# Side-chain swaps in a minibinder against a UbiX-like prenyltransferase

The binder covers a largely helical surface, with its neighbouring loops, on a probable UbiX-like flavin prenyltransferase. Structures, and the effect of each swap on binding, are computed rather than measured.

Target sequence: MKIIVGITGATGAIFGIRILQMLKSSEVETHLIMSPWAHATIQHETSYSVKEVEGLADHSYSYKDQAARISSGSYRVDGMIVAPCSMKTLASIRMGLADNLLTRSADVMLKERKKLLLMTRETPLNTIHLENMTALSKMGTIIFPPMPAFYNHPENVNDIIDHLAYRALDQFEIDTLGAKRWDGMKYRTKI

Starting binder, 64 residues: SYNFRAMSYEELAEFLFDKLNALLRKDGYPEDLVTKQETREYMDEIGEEYLYSLMKSIERILEQ

This is the structural model for those sequences.
């Protein structure tokens, strides 16, 4: 199974990192794209370096690499996750503005009818944000705002993050229950 | 260190543009990946609270 993971400049870089870690533990082949802003948000919000995050993926691509194999519909990929997804990235995908590898890859998922999940992060939301989410939802995109659950009695912030990552991967039928809590992840956030 | 709350919007935009491109080069990216316009759009999107904390972090990372 091959999954593209995109990390954009919205707050919540830890969600993309946790998803990469869980996919690695599940032996899923990962293809990472980071927006330029993610270089700042990863290092601001977490104790991970960009190099460490790149090392979690099987393949890592420059944001502007128009020659990347994942930019082509003929290269078979099983789905894509954007975590976190900024409102700019949401709007670009909705409008078909595929001027970078991340939005191009999402556009390819839409045209090839592959699963696309967007961890859209912004609060409060305006009508433009909601209309963009609605339009993509009607196309089969999974709109997945990273809202905390408390019914599972989380003991700490990492439990909240793990549950959201687990639920996101469950949309792809990837079972990660054994990855609910990882020693390395538990103590490496700056939250 | 800088007092970001005392800087104008134009000063903040110039600072973020210069420092983000320096950070990208430190991370091994050999070309500018962002424009001044993209930087302004990002500043507007993320808002002041996140912007100020992010710029402090970039400054600290670049001073290492």
């Amino acid at each position: 199974m091959k999954i593209i993971v995109g990390i954009t400049g919205a707050t919540g870089a830890i969600f993309g990192i946790r998803i990469l870690q869980m996919l690695k533990s599940s032996e899923v082949e990962t293809h990472l794209i980071m927006s330029p802003w993610a270089h700042a948000t990863i290092q601001h919000e977490t104790s991970y370096s960009v190099k460490e995050v790149e090392g979690l993926a099987d393949h890592s691509y420059s944001y502007k690499d128009q020659a990347a194999r994942i930019s082509s519909g003929s290269y078979r990929v099983d789905g894509m996750i954007v975590a976190p997804c900024s409102m700019k990235t949401l709007a670009s995908i909705r409008m078909g503005l595929a001027d970078n590898l991340l939005t191009r890859s999402a556009d390819v998922m839409l045209k090839e009818r592959k699963k696309l999940l967007l961890m859209t992060r912004e609060t409060p939301l305006n009508t433009i944000h909601l209309e963009n989410m609605t339009a993509l939802s009607k196309m089969g995109t999974i709109i997945f705002p990273p809202m905390p659950a408390f019914y599972n009695h989380p003991e700490n912030v990492n439990d909240i993050i793990d549950h959201l990552a687990y639920r996101a991967l469950d949309q792809f039928e990837i079972d990660t229950l054994g990855a609910k809590r990882w020693d390395g992840m538990k103590y490496r956030t700056k939250i | 260190s800088y007092n970001f709350r005392a800087m104008s919007y134009e000063e903040l935009a110039e600072f973020l543009f210069d420092k983000l491109n320096a950070l990208l080069r430190k991370d091994g990216y050999p070309e500018d990946l962002v424009t001044k316009q993209e930087t302004r759009e990002y500043m507007d999107e993320i808002g002041e609270e996140y912007l100020y904390s992010l710029m402090k972090s970039i400054e600290r990372i670049l001073e290492q």

Residues belong to the binder unless marked as the target's. The starting binder is the first lead.

## Glu38Tyr and Glu45Gln

Tyrosine in place of Glu38, with glutamine in place of Glu45, is expected to reduce affinity. Tyr38 settles against target Pro36, Trp37 and Lys88, but Gln45 loses the glutamate's hydrogen bonds to the backbone of target Met87 and Lys88. The added packing may not repay that loss.

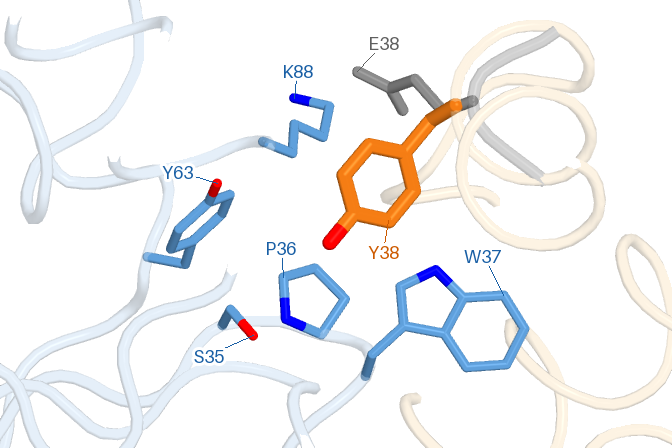
Glu38Tyr near target Pro36, Trp37 and Lys88, with the old side chain gray, the new orange and the target blue. In every panel, a dashed line is a polar contact in that particular model; the text follows the consensus of the predictions, so the two can differ.

## Leu20Ile, Asp27Asn and Thr39Val

Isoleucine in place of Leu20, asparagine in place of Asp27 and valine in place of Thr39 are together expected to enhance affinity. Target Trp37 keeps its contact with position 20 and gains packing from Val39 and Leu16. Better nonpolar cover of its ring plausibly outweighs position 27's lost hydrogen bond to target Gln43. This candidate becomes the current lead.

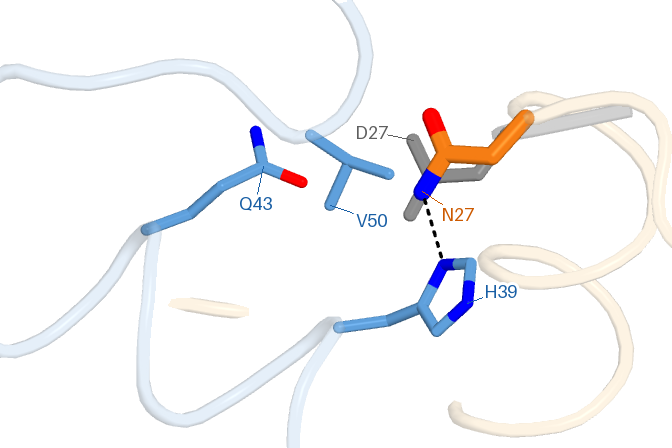
Asp27Asn beside target His39, Gln43 and Val50.

## Glu45Ile and Tyr50Leu

With isoleucine in place of Glu45 and leucine in place of Tyr50, predicted affinity falls sharply. No reliable binding mode emerges. Neither new side chain could supply the former hydrogen bonds, from Glu45 to the target's Lys88 backbone and from Tyr50 to the target's own Glu45.

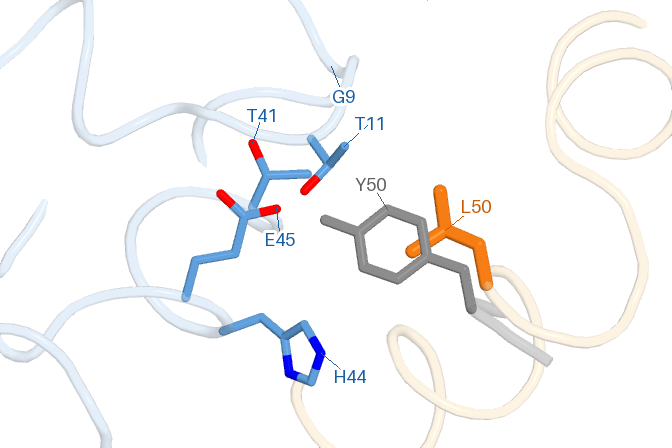
Tyr50Leu near target Thr41, His44 and Glu45.

## Ile20Leu, Asn27Leu and Tyr42Phe

Leucine in place of both Ile20 and Asn27, plus phenylalanine in place of Tyr42, is expected to reduce affinity greatly. All three retain their packing partners, but position 27 no longer hydrogen-bonds to target His39, nor position 42 to the target's Gly9 backbone. Packing alone appears insufficient here.

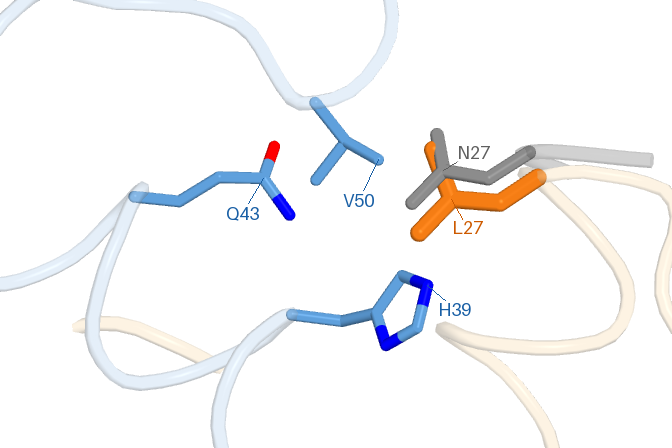
Asn27Leu beside target His39, Gln43 and Val50.

## Tyr29Glu and Glu45Thr

Glutamate in place of Tyr29 and threonine in place of Glu45 lower the expected affinity. Position 29 bonds to target Ser62 but leaves target His39 and Glu54, perhaps repelled by the latter's matching charge. Thr45 seems too short to reach the target's Lys88 backbone.

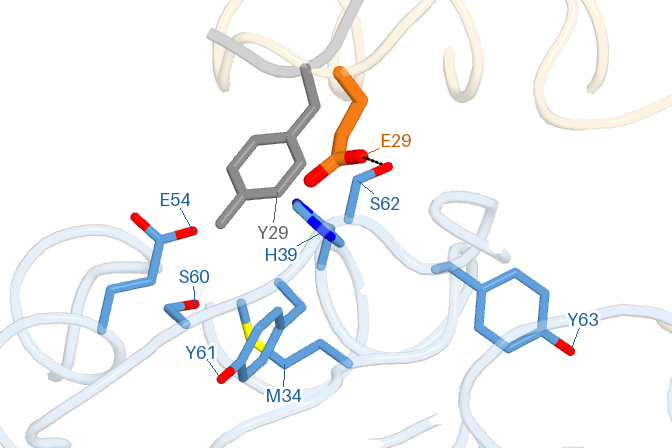
Tyr29Glu near target His39, Glu54 and Ser62.

## Leu23Lys, Tyr42Lys and Leu54Met

A candidate with lysine in place of both Leu23 and Tyr42, and methionine in place of Leu54, is expected to reduce affinity steeply. The binder docks differently. Position 23 abandons target His39 and Ala40, Met54 shifts toward target Trp37, and Lys42 lies near target Lys88, where repulsion is likely.

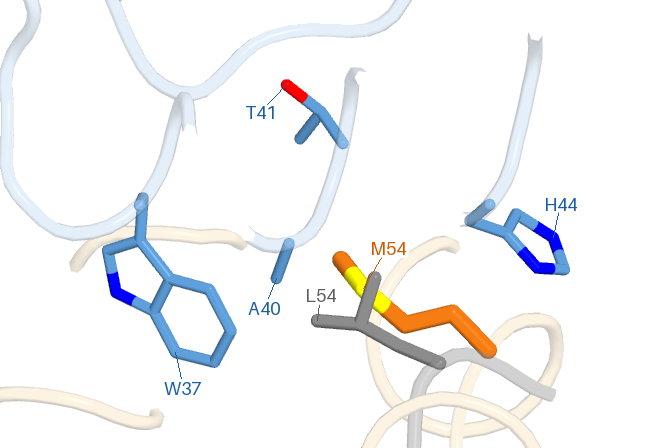
Leu54Met among target Trp37, Ala40, Thr41 and His44.

## Asp32Val and Leu33Glu

Valine in place of Asp32 and glutamate in place of Leu33 are expected to reduce affinity. Position 33 keeps its backbone bond to target Lys64. Val32 touches target Pro36, probably a poor exchange for the aspartate's hydrogen bonds to target Ser62 and the backbone of target Tyr63 and Lys64.

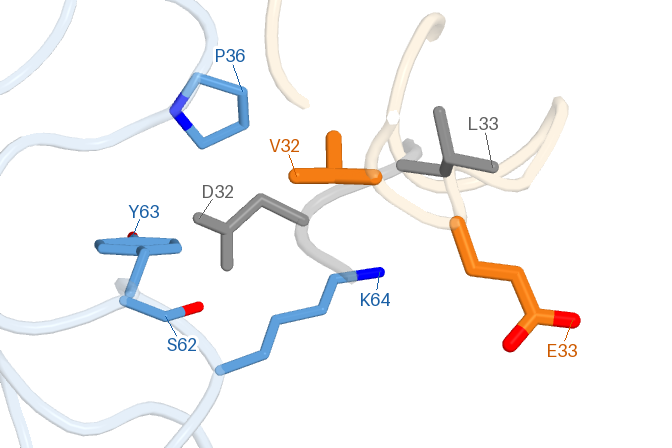
Asp32Val and Leu33Glu near target Pro36, Ser62, Tyr63 and Lys64.

## Leu24Tyr, Leu54Ile and Ser57Ala

Tyrosine in place of Leu24, isoleucine in place of Leu54 and alanine in place of Ser57 bring a large predicted loss of affinity. The binder cannot be placed with confidence, leaving the cause unresolved. In the current lead, both leucines fit against the target helix and Ser57 hydrogen-bonds to target His44, as alanine's side chain cannot.

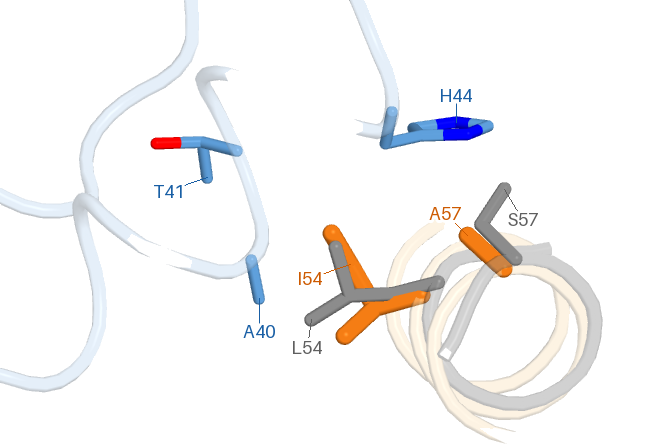
Leu54Ile and Ser57Ala beside target Ala40, Thr41 and His44.

## Leu16Met and Leu24Ala

Methionine in place of Leu16, alongside alanine in place of Leu24, is expected to reduce affinity. Met16 only grazes target Trp37, and little remains of position 24's packing against target Pro36 and His39. Both swaps appear to loosen the nonpolar fit.

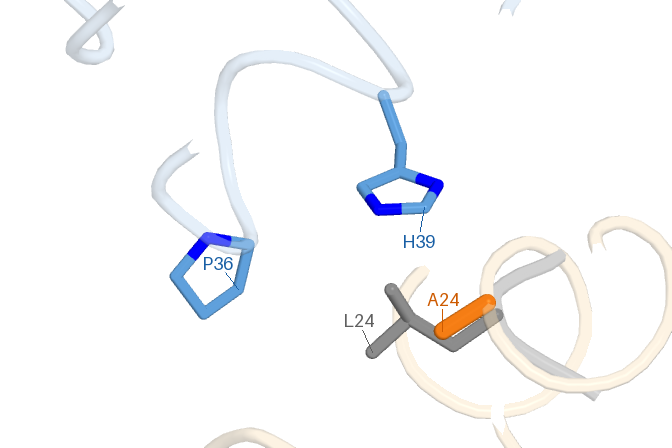
Leu24Ala beside target Pro36 and His39.

## Glu38Lys, Val39His and Leu54Phe

With lysine in place of Glu38, histidine in place of Val39 and phenylalanine in place of Leu54, expected affinity drops severely. The modelled complex is too uncertain to read. The rings may crowd the sites where Val39 meets target Trp37 and Leu54 meets target Ala40, Thr41 and His44.

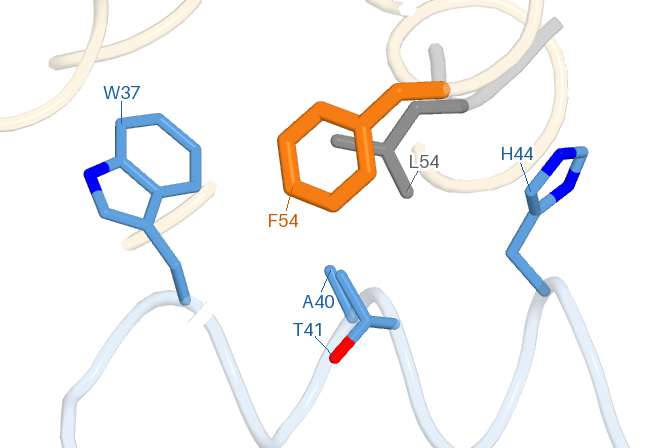
Leu54Phe among target Trp37, Ala40, Thr41 and His44.

## Tyr29Asn and Tyr42Arg

Asparagine in place of Tyr29 and arginine in place of Tyr42 are expected to reduce affinity substantially. Arg42 preserves the tyrosine's contacts, but Asn29 loses the bond to target Glu54, and Glu45 releases the target's Lys88 backbone. These losses may explain only part of so large a drop.

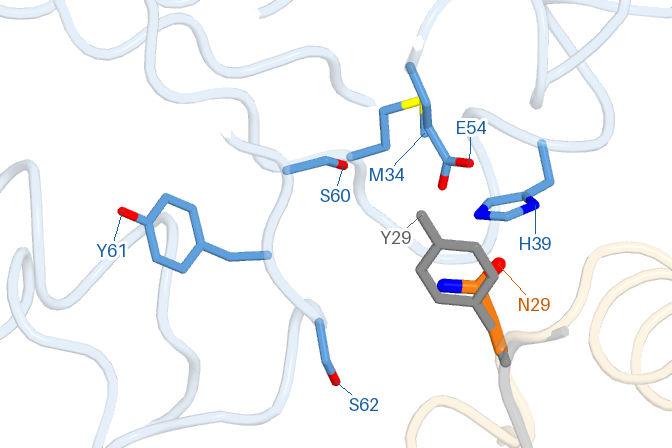
Tyr29Asn near target His39, Glu54 and Ser62.

## Tyr29Lys

Lysine in place of Tyr29 is expected to enhance affinity. It still rests against target His39 and replaces the hydrogen bond to target Glu54 with a salt bridge, suggesting that complementary charge drives the gain. Lys29 joins the current lead.

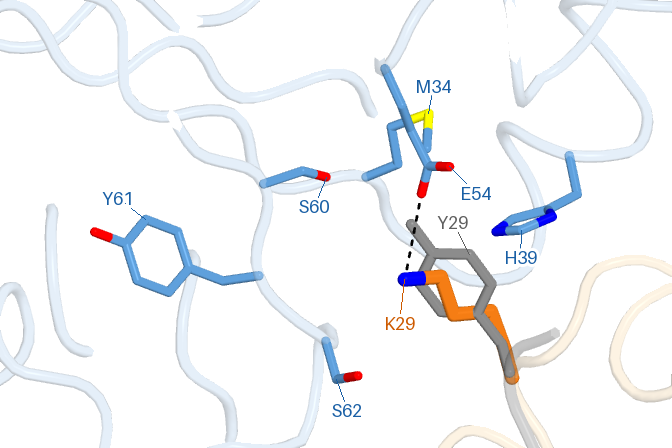
Tyr29Lys near target His39, Glu54 and Ser62.

## Leu54Val

Valine in place of Leu54 sharply reduces predicted affinity. Leucine spans target Ala40, Thr41 and His44, whereas the shorter valine scarcely reaches the alanine. Tyr42 and Ser53 also lose hydrogen bonds to the target, so Leu54 probably helps seat the wider interface.

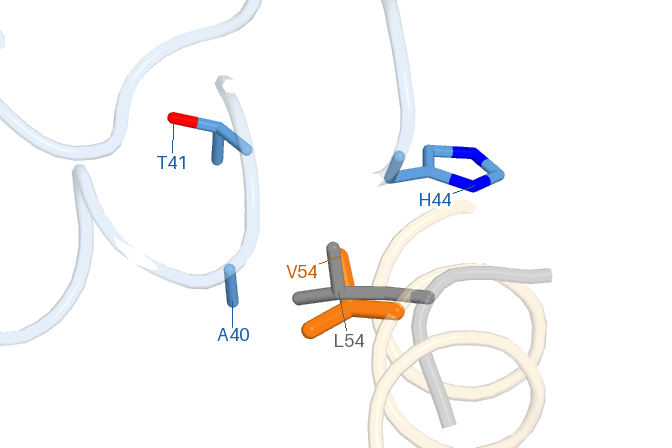
Leu54Val beside target Ala40, Thr41 and His44.

## Asn27Asp and Pro30Ala

Aspartate in place of Asn27, with alanine in place of Pro30, is expected to enhance affinity. Asp27 keeps the bond to target His39 and regains one to target Gln43, plus contact with target Val50. Position 30 makes no lasting contact either way, though it could affect loop shape. Both swaps carry forward.

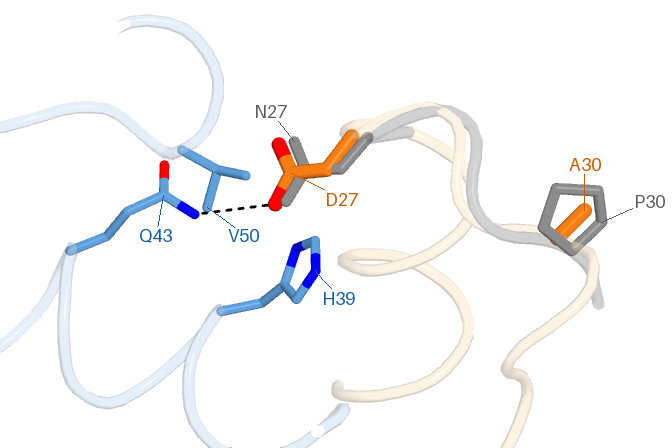
Asn27Asp and Pro30Ala with target His39, Gln43 and Val50.

## Lys29Tyr and Gly47Ser

Tyrosine in place of Lys29 and serine in place of Gly47 raise the expected affinity. Tyr29 trades the salt bridge with target Glu54 for a hydrogen bond and broader packing, now including target Met34 and Val50. Position 47 stays without a steady partner. Because lysine was preferred earlier, Ser47 or the altered surroundings may account for the reversal. Both swaps enter the current lead.

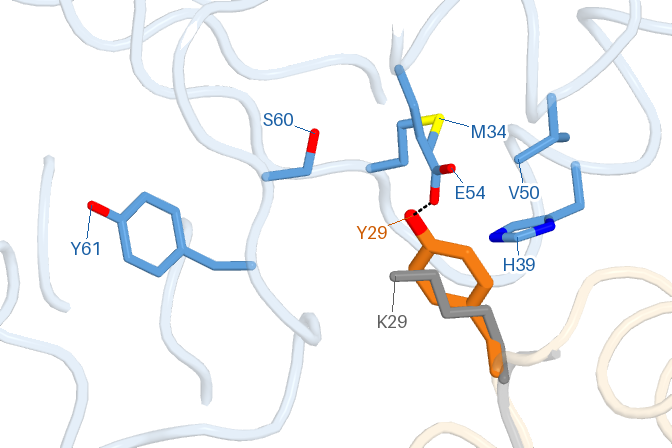
Lys29Tyr among target Met34, His39, Val50 and Glu54.

## Glu38Val

Valine in place of Glu38 is expected to reduce affinity. Valine lies against target Trp37, which glutamate only brushes, and Glu41 regains a salt bridge with target Lys88. These contacts do not explain the decline, and Glu38 stays.

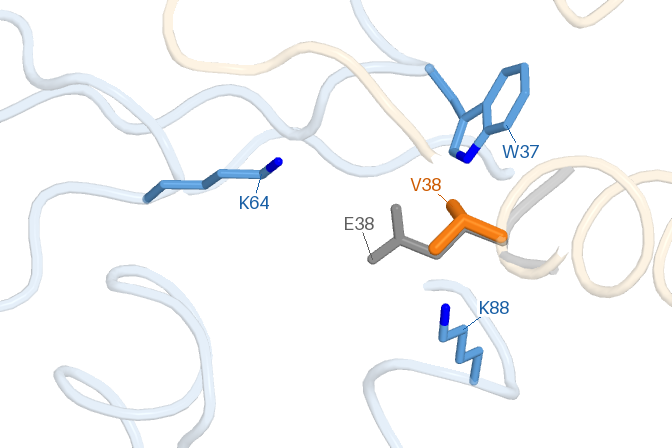
Glu38Val near target Trp37, Lys64 and Lys88.

## Leu20Ile, Pro30Ala, Thr39Val and Gly47Ser

The best design carries these four net swaps, which together are expected to enhance affinity greatly over the start. Its interface is modelled with confidence.

Final sequence: SYNFRAMSYEELAEFLFDKINALLRKDGYAEDLVTKQEVREYMDEISEEYLYSLMKSIERILEQ

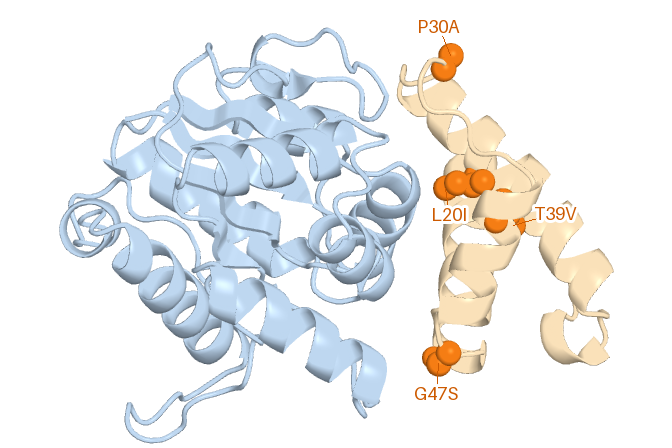
The final complex, with the target pale blue, the binder pale orange and side chains that differ from the start as orange spheres.

The predictions favor a nonpolar centre: Leu16, Ile20, Val34 and Val39 around target Trp37, with Leu23, Leu24 and Leu54 along the same target helix. The evidence is clearest for Leu54, where valine alone is very costly.

Around that centre they favor polar partners: Asp27 for target His39 and Gln43, Asp32 for the target's Ser62 loop, Tyr42 and Glu45 for the target backbone, Tyr50 for target Glu45, and Ser53 and Ser57 for target His44. Position 29 suits tyrosine or lysine, depending on context, to engage target Glu54.

Although most swaps come in groups, the predictions argue against shortening the central leucines, stripping hydrogen-bonding groups, placing like charges near target Glu54 or Lys88, and adding nonpolar contact at position 38.